The target was a YkgJ family cysteine cluster protein from Clostridia, or possibly one domain of it.

Target sequence: MAIIEVRPWRVNGKVGYDLVVTSPLATIGDYVRAMGRIENLDIYRSYRSGRGDCRGCPHCCGGRLPLTLRDALGLRDGLQILTGKQLKLRDFITEYCTVQTMGPTLDITLRTDGEGYCIFLSPADHLCRLYPYRPLICRTFYCCPATRRALKLRSAVVNAGEDELVYFWQTGKLPVPRTYLKSLCSPALWQALRGR

Starting nanobody, numbered sequentially along the chain: QVQLVESGGGVVQAGGSLRLSCAASGSIRAIIVMAWYRQAPGNVRRLVAAINPYLDKTNYEDSVRGRFTISRDNAENTVSLQMNSLKPEDTAIYYCNVDYVSEDSLKFSNSWGQGTQVTVSS

Predicted complex (target, then binder):
Amino acid sequence: MAIIEVRPWRVNGKVGYDLVVTSPLATIGDYVRAMGRIENLDIYRSYRSGRGDCRGCPHCCGGRLPLTLRDALGLRDGLQILTGKQLKLRDFITEYCTVQTMGPTLDITLRTDGEGYCIFLSPADHLCRLYPYRPLICRTFYCCPATRRALKLRSAVVNAGEDELVYFWQTGKLPVPRTYLKSLCSPALWQALRGR
Amino acid sequence: QVQLVESGGGVVQAGGSLRLSCAASGSIRAIIVMAWYRQAPGNVRRLVAAINPYLDKTNYEDSVRGRFTISRDNAENTVSLQMNSLKPEDTAIYYCNVDYVSEDSLKFSNSWGQGTQVTVSS
């Protein structure tokens, strides 16, 4: 039995996916691994080419793409491999992200080009230049329907991880990492995820 | 500044072959993708073939699969397109496109060549 079950589910007349958390000790890492299994589900996809993954489909490679701290570190590492040069996390944010005031806090998102596409989308072949290092928001779907509880969990994980990145940006310090999904959820959301 | 020089275009009879070449020069830290596009009169520019060694990926337009072969030479800054079994429908201006990281800024950039004409006569 998986710690987090990902399963096909009918959503607004189309087959999308749902999540159930089967362990009270489920971690953010367990969530990330579970979301990787969506590509194996027989569910509706609004892809240009009908593929099961994002390679060659630029449809979601633009707009607001918020980063978690883990995402920013992963993308920075991928750039270091690609370029052969060391890159500090602060320099990664300065060069590849947009930092905007959003009410009482900051929003840190991937920078876009003049046509509104993510700077990591290659115009030459329409592939993400850093595909193995794609951030969580890019790996958790935009082409697949999902249940309300699945979408709320995604928002909770992404928002918490972005708060950690904002903390780093504002203070220069890496926060103590969060581990458990329960700590990110309201009591109502957690109860809903645990198998209503 | 990066410059792209295409060569190898020309006129050929149907069933013949041509080899296009594109050399990239300038301040390049890393080449990410090298690609060939083509544009026939009255049509939009479309991808023909691309080679991306970092993703271990070659990609071909369906109509050229099995007939065209994209390759990089030993210099890694030159891409070639071997075009076999040419058809009149392949007549177009062929453009080299290079996606790269510039030496100066470590930012991604993309450059086009000037184009080379390929004409396939019946």

None of these binders was made or tested, so every structure and binding effect is a prediction.

## Step 1: Positions 54 and 56

The binder with Y54W + D56N was a stronger predicted hit than the starting design. In CDR2, Tyr54 had rested against the target's Leu82. Trp54 also reached Ile81 and hydrogen-bonded to the backbone of Arg129, as suits a broad ring with an NH donor. Position 56 made no lasting contact either way, so tryptophan was the likelier contributor, although it was not tried alone. Both mutations were carried forward.

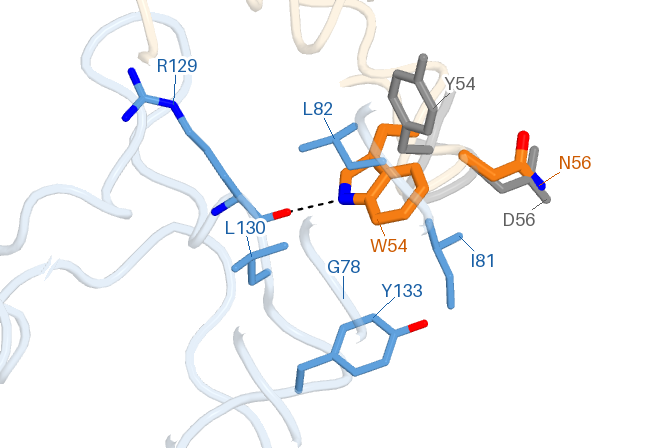
Y54W + D56N near target Ile81, Leu82 and Arg129, with old side chains gray, new ones orange and target residues blue. The close-ups each come from a single predicted structure, whose polar contacts are dashed; the description keeps to bonds found in a majority of the models.

## Step 2: Positions 32 and 33

With I32Q + V33Y, the modelled interaction lost much of its strength against the best design so far. In CDR1, Ile32 had touched the target's Leu82 and Arg129, and Val33 its Ala124 and Asp125. The variant could not be placed reliably, so polarity at 32 and bulk at 33 were only possible explanations.

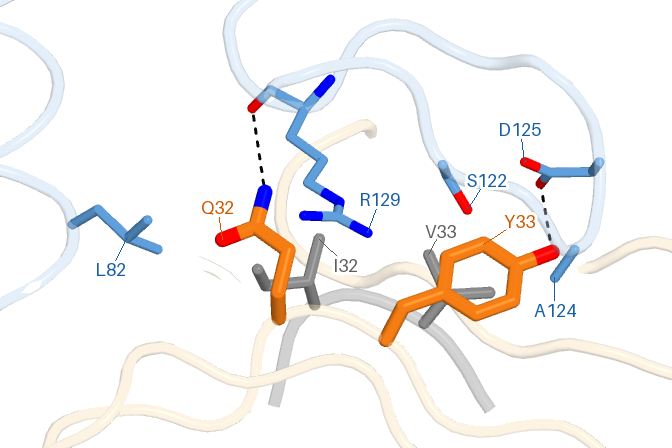
I32Q + V33Y near target Leu82, Ala124, Asp125 and Arg129.

## Step 3: Positions 50 and 108

A50Y + F108W sharply reduced predicted binding. Ala50 in CDR2 had grazed the target's Asp125, while Phe108 in CDR3 had nestled among its Leu79, Leu82, Phe120 and Arg129. No dependable binding mode emerged, and either larger ring might have crowded the interface.

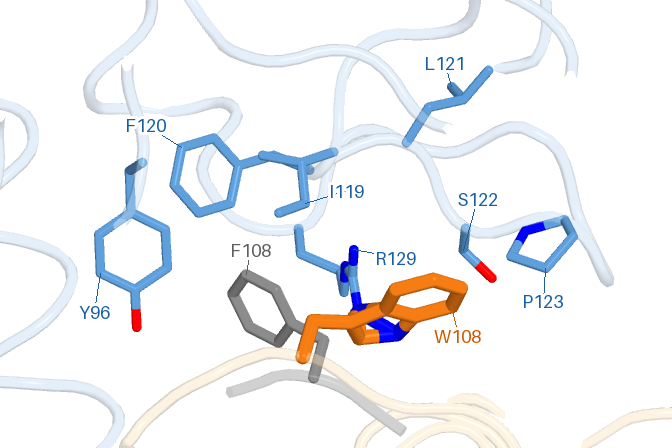
F108W near target Phe120 and Arg129.

## Step 4: Positions 50 and 59

A50H + N59Y amounted to a large downgrade in predicted binding. His50 pressed more closely against the target's Asp125 than alanine had, but Tyr59 lost asparagine's faint contact with Asp125 and Leu127. The binder's Trp54 also reached target Pro132. These small differences did not explain the drop.

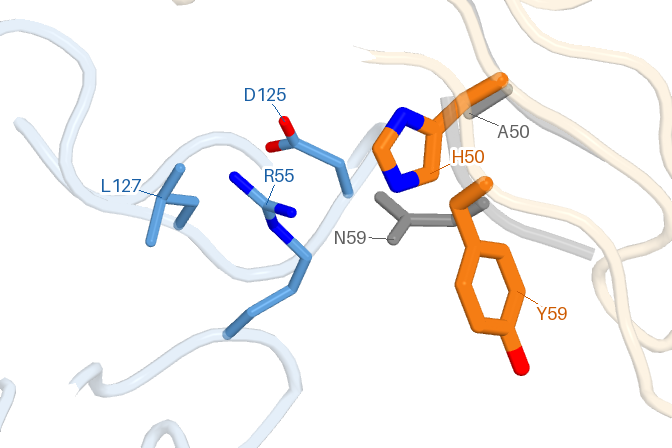
A50H + N59Y near target Asp125 and Leu127.

## Step 5: Positions 106 and 110

L106R + N110Q seemed to help modelled binding. In CDR3, Leu106 had lain against the target's Thr83, Lys85 and Leu87, with a backbone hydrogen bond to Tyr96. Arg106 stayed against Lys85 but instead hydrogen-bonded to the backbone of Thr83 and Gly84, where carbonyl oxygens could suit its donor-rich tip.

Gln110 touched target Pro123 as asparagine had. The binder's Arg29 also left the similarly charged Lys85, possibly easing repulsion. Both mutations were kept.

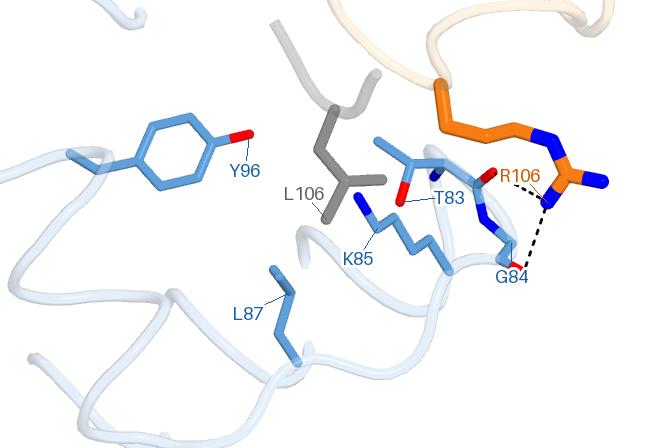
L106R near target Thr83, Gly84, Lys85, Leu87 and Tyr96.

## Step 6: Position 30

For A30R, the prediction suggested better binding to the target. Ala30 in CDR1 had made no lasting contact, whereas Arg30 reached the backbone of the target's Ile81 and Leu82. These residues lay near the end of a helix, where free carbonyls often accept hydrogen bonds, which plausibly explained the gain. The binder's Val101 gained contact with Leu82, while its Arg29 loosened from Thr83. A30R joined the best design so far.

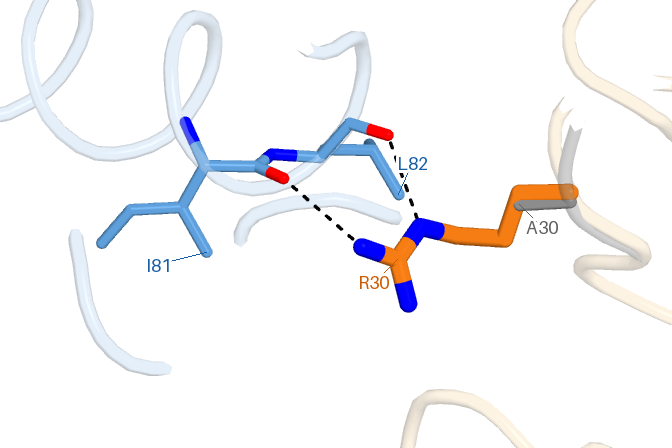
A30R near target Ile81 and Leu82.

## Step 7: Position 97

The binder with N97T was a comparable predicted hit to the best design so far. Both asparagine and threonine only brushed the target's Ala124, suggesting that either small polar residue fitted this CDR3 position. Asn97 stayed.

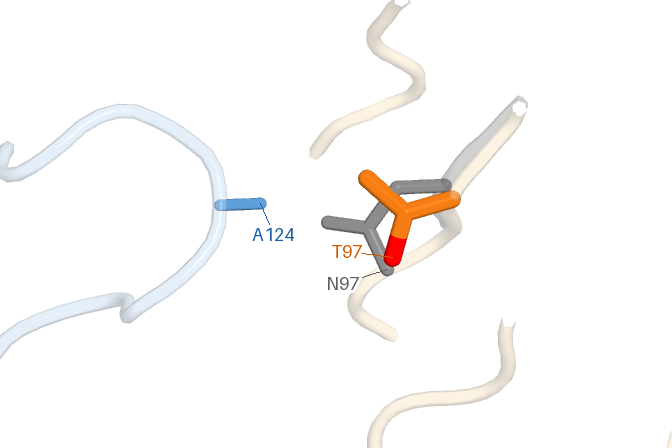
N97T near target Ala124.

## Step 8: Positions 109 and 110

With S109A + Q110N, the modelled interaction kept about the same strength. Neither serine nor alanine at 109 engaged the target consistently, and the shorter amide at 110 still met its Pro123. Neither mutation was adopted.

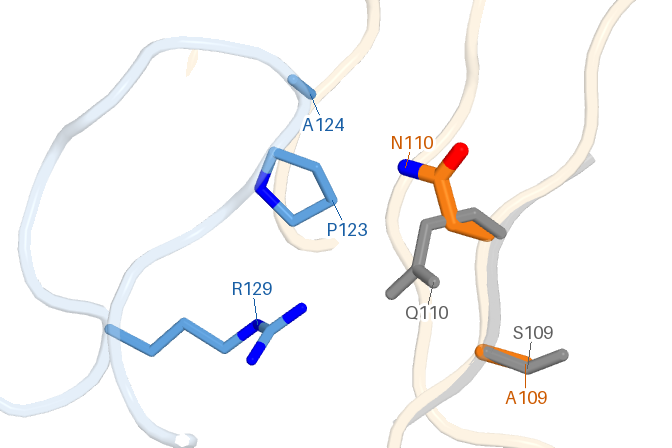
S109A + Q110N near target Pro123, Ala124 and Arg129.

## Step 9: Positions 29 and 32

R29H + I32V did not appreciably alter predicted binding. Arg29 had skimmed the target's Thr83 and Gly84, whereas His29 settled against Thr83 and hydrogen-bonded to its backbone. The shorter Val32 kept target Arg129 but lost Leu82. The binder's Arg30 and Arg106 gained contact with Leu82 and Thr83, respectively. Gains and losses may have cancelled, and the pair was not kept.

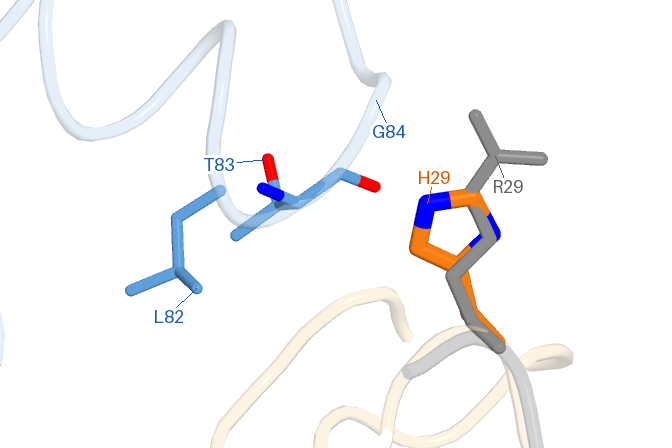
R29H near target Leu82, Thr83 and Gly84.

## Step 10: Positions 52 and 108

N52F + F108W was a major downgrade in predicted binding, and the model found no trustworthy arrangement of the complex. Phenylalanine could not supply the hydrogen bond that Asn52 in CDR2 had made to the target's Asp125. Tryptophan may also have been too large for the site of Phe108, but here, as in step 3, a second mutation obscured its effect.

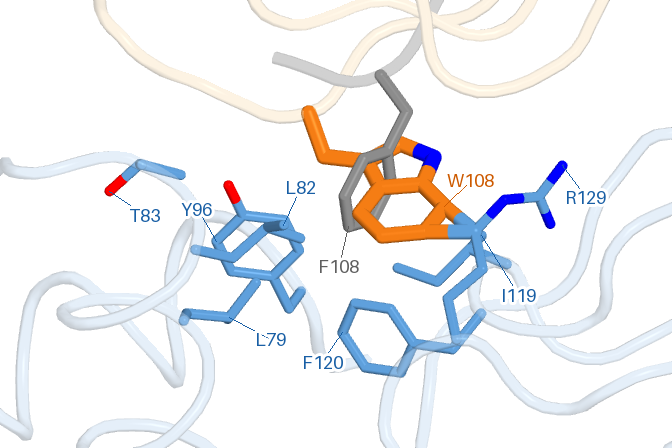
F108W near target Leu79, Leu82, Phe120 and Arg129.

## Step 11: Position 110

Q110N alone seemed neutral for modelled binding, and Gln110 was retained. Either amide lay against the target's Pro123. Because this reversal cost essentially nothing, L106R probably accounted for the gain in step 5.

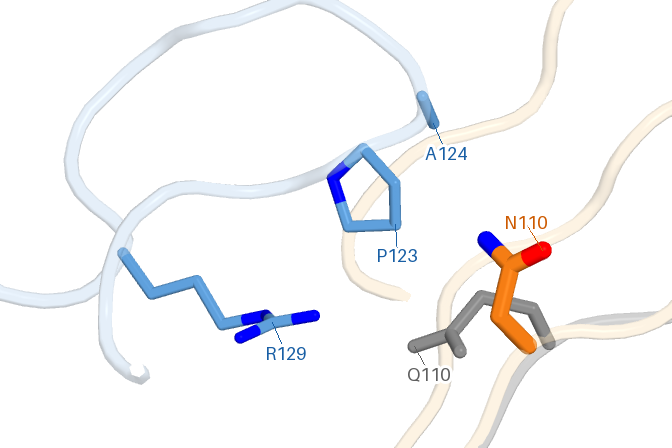
Q110N near target Pro123, Ala124 and Arg129.

## Step 12: Positions 33 and 57

For V33F + K57A, the prediction suggested far poorer binding. Phe33 met the target's Ser122 and Ala124, where valine had met Ala124 and Asp125. In CDR2, Ala57 kept only a trace of lysine's contact with target Leu127.

The binder's framework residue Tyr37 lost its hydrogen bonds to the backbone of Pro123 and Ala124, and Trp54 lost Ile81. A ring at 33 may have displaced this target loop, consistent with step 2, although K57A could also have contributed.

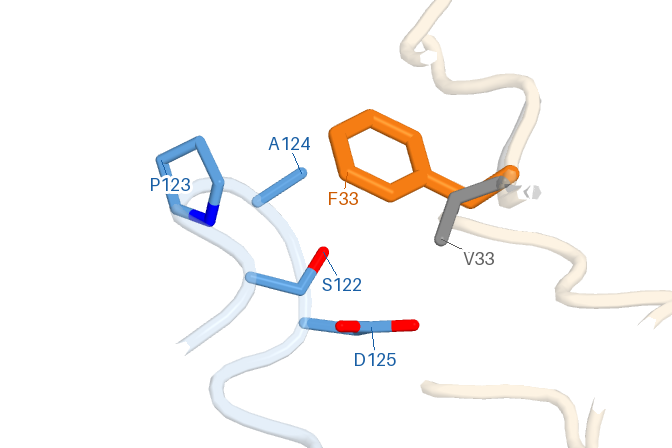
V33F near target Ser122, Pro123, Ala124 and Asp125.

## Step 13: Positions 55 and 107

The binder with L55F + K107R was a weaker predicted hit than the best design so far. In CDR2, Phe55 kept leucine's contact with the target's Leu127 and added its Arg55 and Tyr131. In CDR3, Arg107 preserved lysine's salt bridge to target Glu95 but approached the positively charged Lys85.

That repulsion may have mattered, as may losses elsewhere. The binder's Arg30 and Tyr37 lost their hydrogen bonds to Ile81 and Pro123, respectively, and Val33 left Ala124.

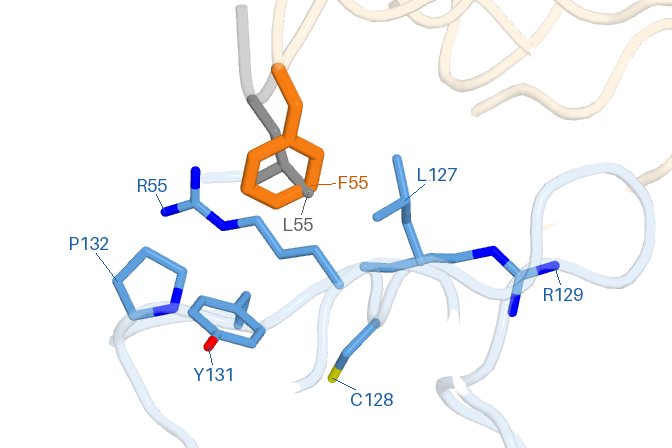
L55F near target Arg55, Leu127 and Tyr131.

## Step 14: Positions 54 and 107

With W54K + K107T, the modelled interaction lost a great deal of strength. Lys54 held none of tryptophan's contacts with the target's Ile81, Leu82 and Arg129. Uncharged Thr107 gave up the salt bridge to Glu95 and only grazed Tyr96. The whole binder shifted, plausibly because it had lost anchors in both CDR2 and CDR3.

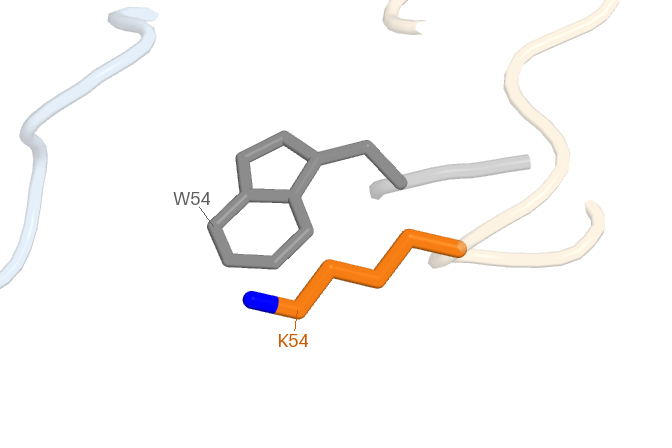
W54K, with the old binder laid onto the new pose and no target residue close enough to draw.

## Step 15: Position 97

N97Q reduced predicted binding. The longer Gln97 made firmer contact with the target's Ala124, but the binder's Val101 lost Leu82. Since threonine had been tolerated, the extra length may have nudged CDR3 out of place.

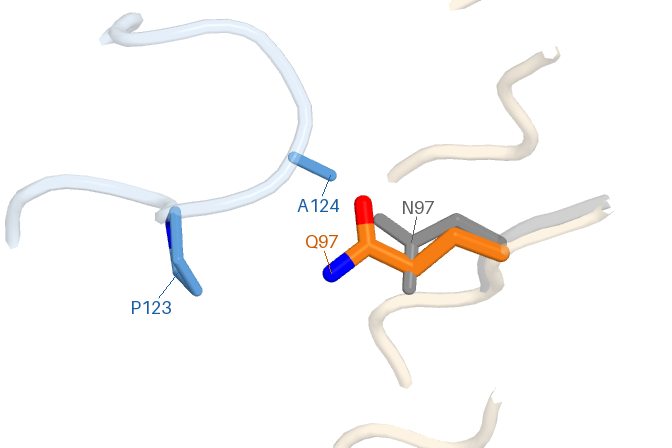
N97Q near target Pro123 and Ala124.

## Step 16: Positions 55 and 57

L55Q + K57P was a steep downgrade in predicted binding. Both positions lost the target's Leu127, and the binder's Tyr37 and Arg30 lost hydrogen bonds to the Pro123–Ala124 backbone and Ile81, respectively. Polar glutamine may have suited Leu127 poorly, and rigid proline may have distorted CDR2.

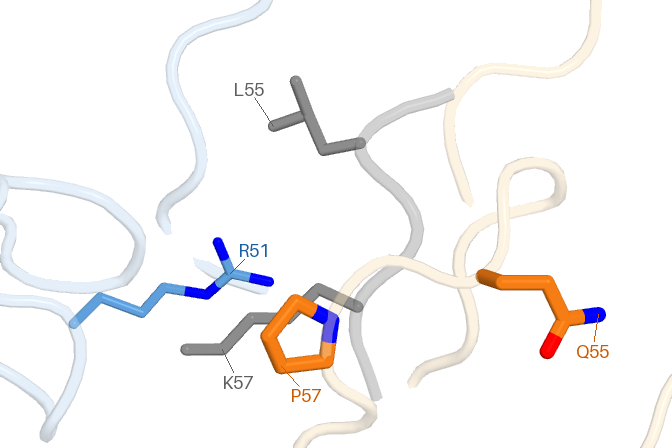
L55Q + K57P near target Arg51, with the old binder laid onto the new pose.

## Step 17: Positions 57 and 108

K57N + F108V seemed to hurt modelled binding badly. Asn57 still touched the target's Leu127, but Val108 lost phenylalanine's contacts with Leu79 and Phe120 and scarcely reached Leu82 and Arg129. The binder's Val33 and Tyr37 also loosened from the Pro123–Asp125 loop. An underfilled hydrophobic site was the likelier cause, although F108V was not tried alone.

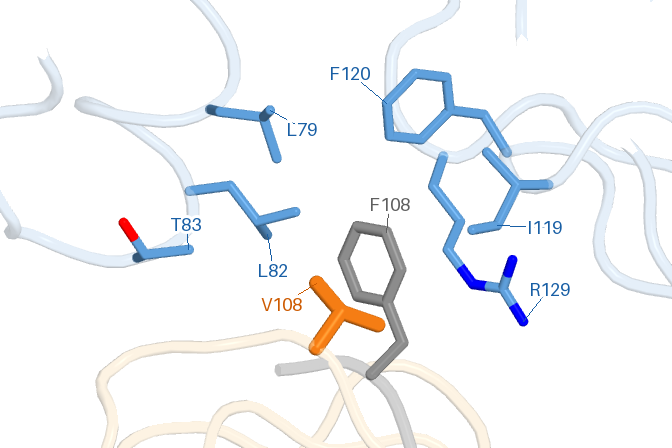
F108V near target Leu79, Leu82, Phe120 and Arg129.

## What the predictions favored

The best design overall came from step 6. It carried A30R + Y54W + D56N + L106R + N110Q and was predicted to bind far better than the start, with a confidently modelled interface.

Final sequence: QVQLVESGGGVVQAGGSLRLSCAASGSIRRIIVMAWYRQAPGNVRRLVAAINPWLNKTNYEDSVRGRFTISRDNAENTVSLQMNSLKPEDTAIYYCNVDYVSEDSRKFSQSWGQGTQVTVSS

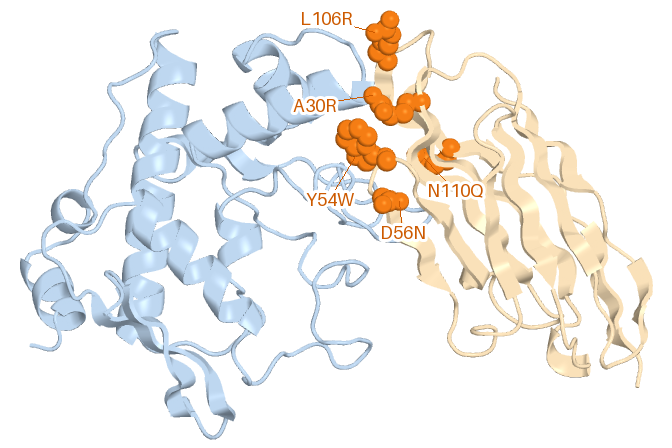
The final complex, with the target pale blue, the binder pale orange and side chains that differ from the start as orange spheres.

The predictions favored nonpolar cover around the target's Leu82, supplied by the binder's Phe108, Trp54, Ile32 and Val101. They also favored long hydrogen-bond donors, Arg30 and Arg106, reaching the target backbone from Ile81 to Gly84.

Along the target's Ser122–Arg129 loop, the best design kept a compact Val33, hydrogen bonds from Tyr37 and Asn52, and Leu55 and Lys57 against Leu127. Binder Asp99, which was never varied, paired with target Arg129, and binder Lys107 paired with target Glu95. Position 110 accepted either amide, and 97 accepted asparagine or threonine.

The predictions argued against lengthening position 97. They also disfavored variants that put rings at 33, 50 or 52, resized Phe108, or stripped the contacts at 54, 55, 57 and 107. Those mutations all came in pairs, so their individual costs remained uncertain.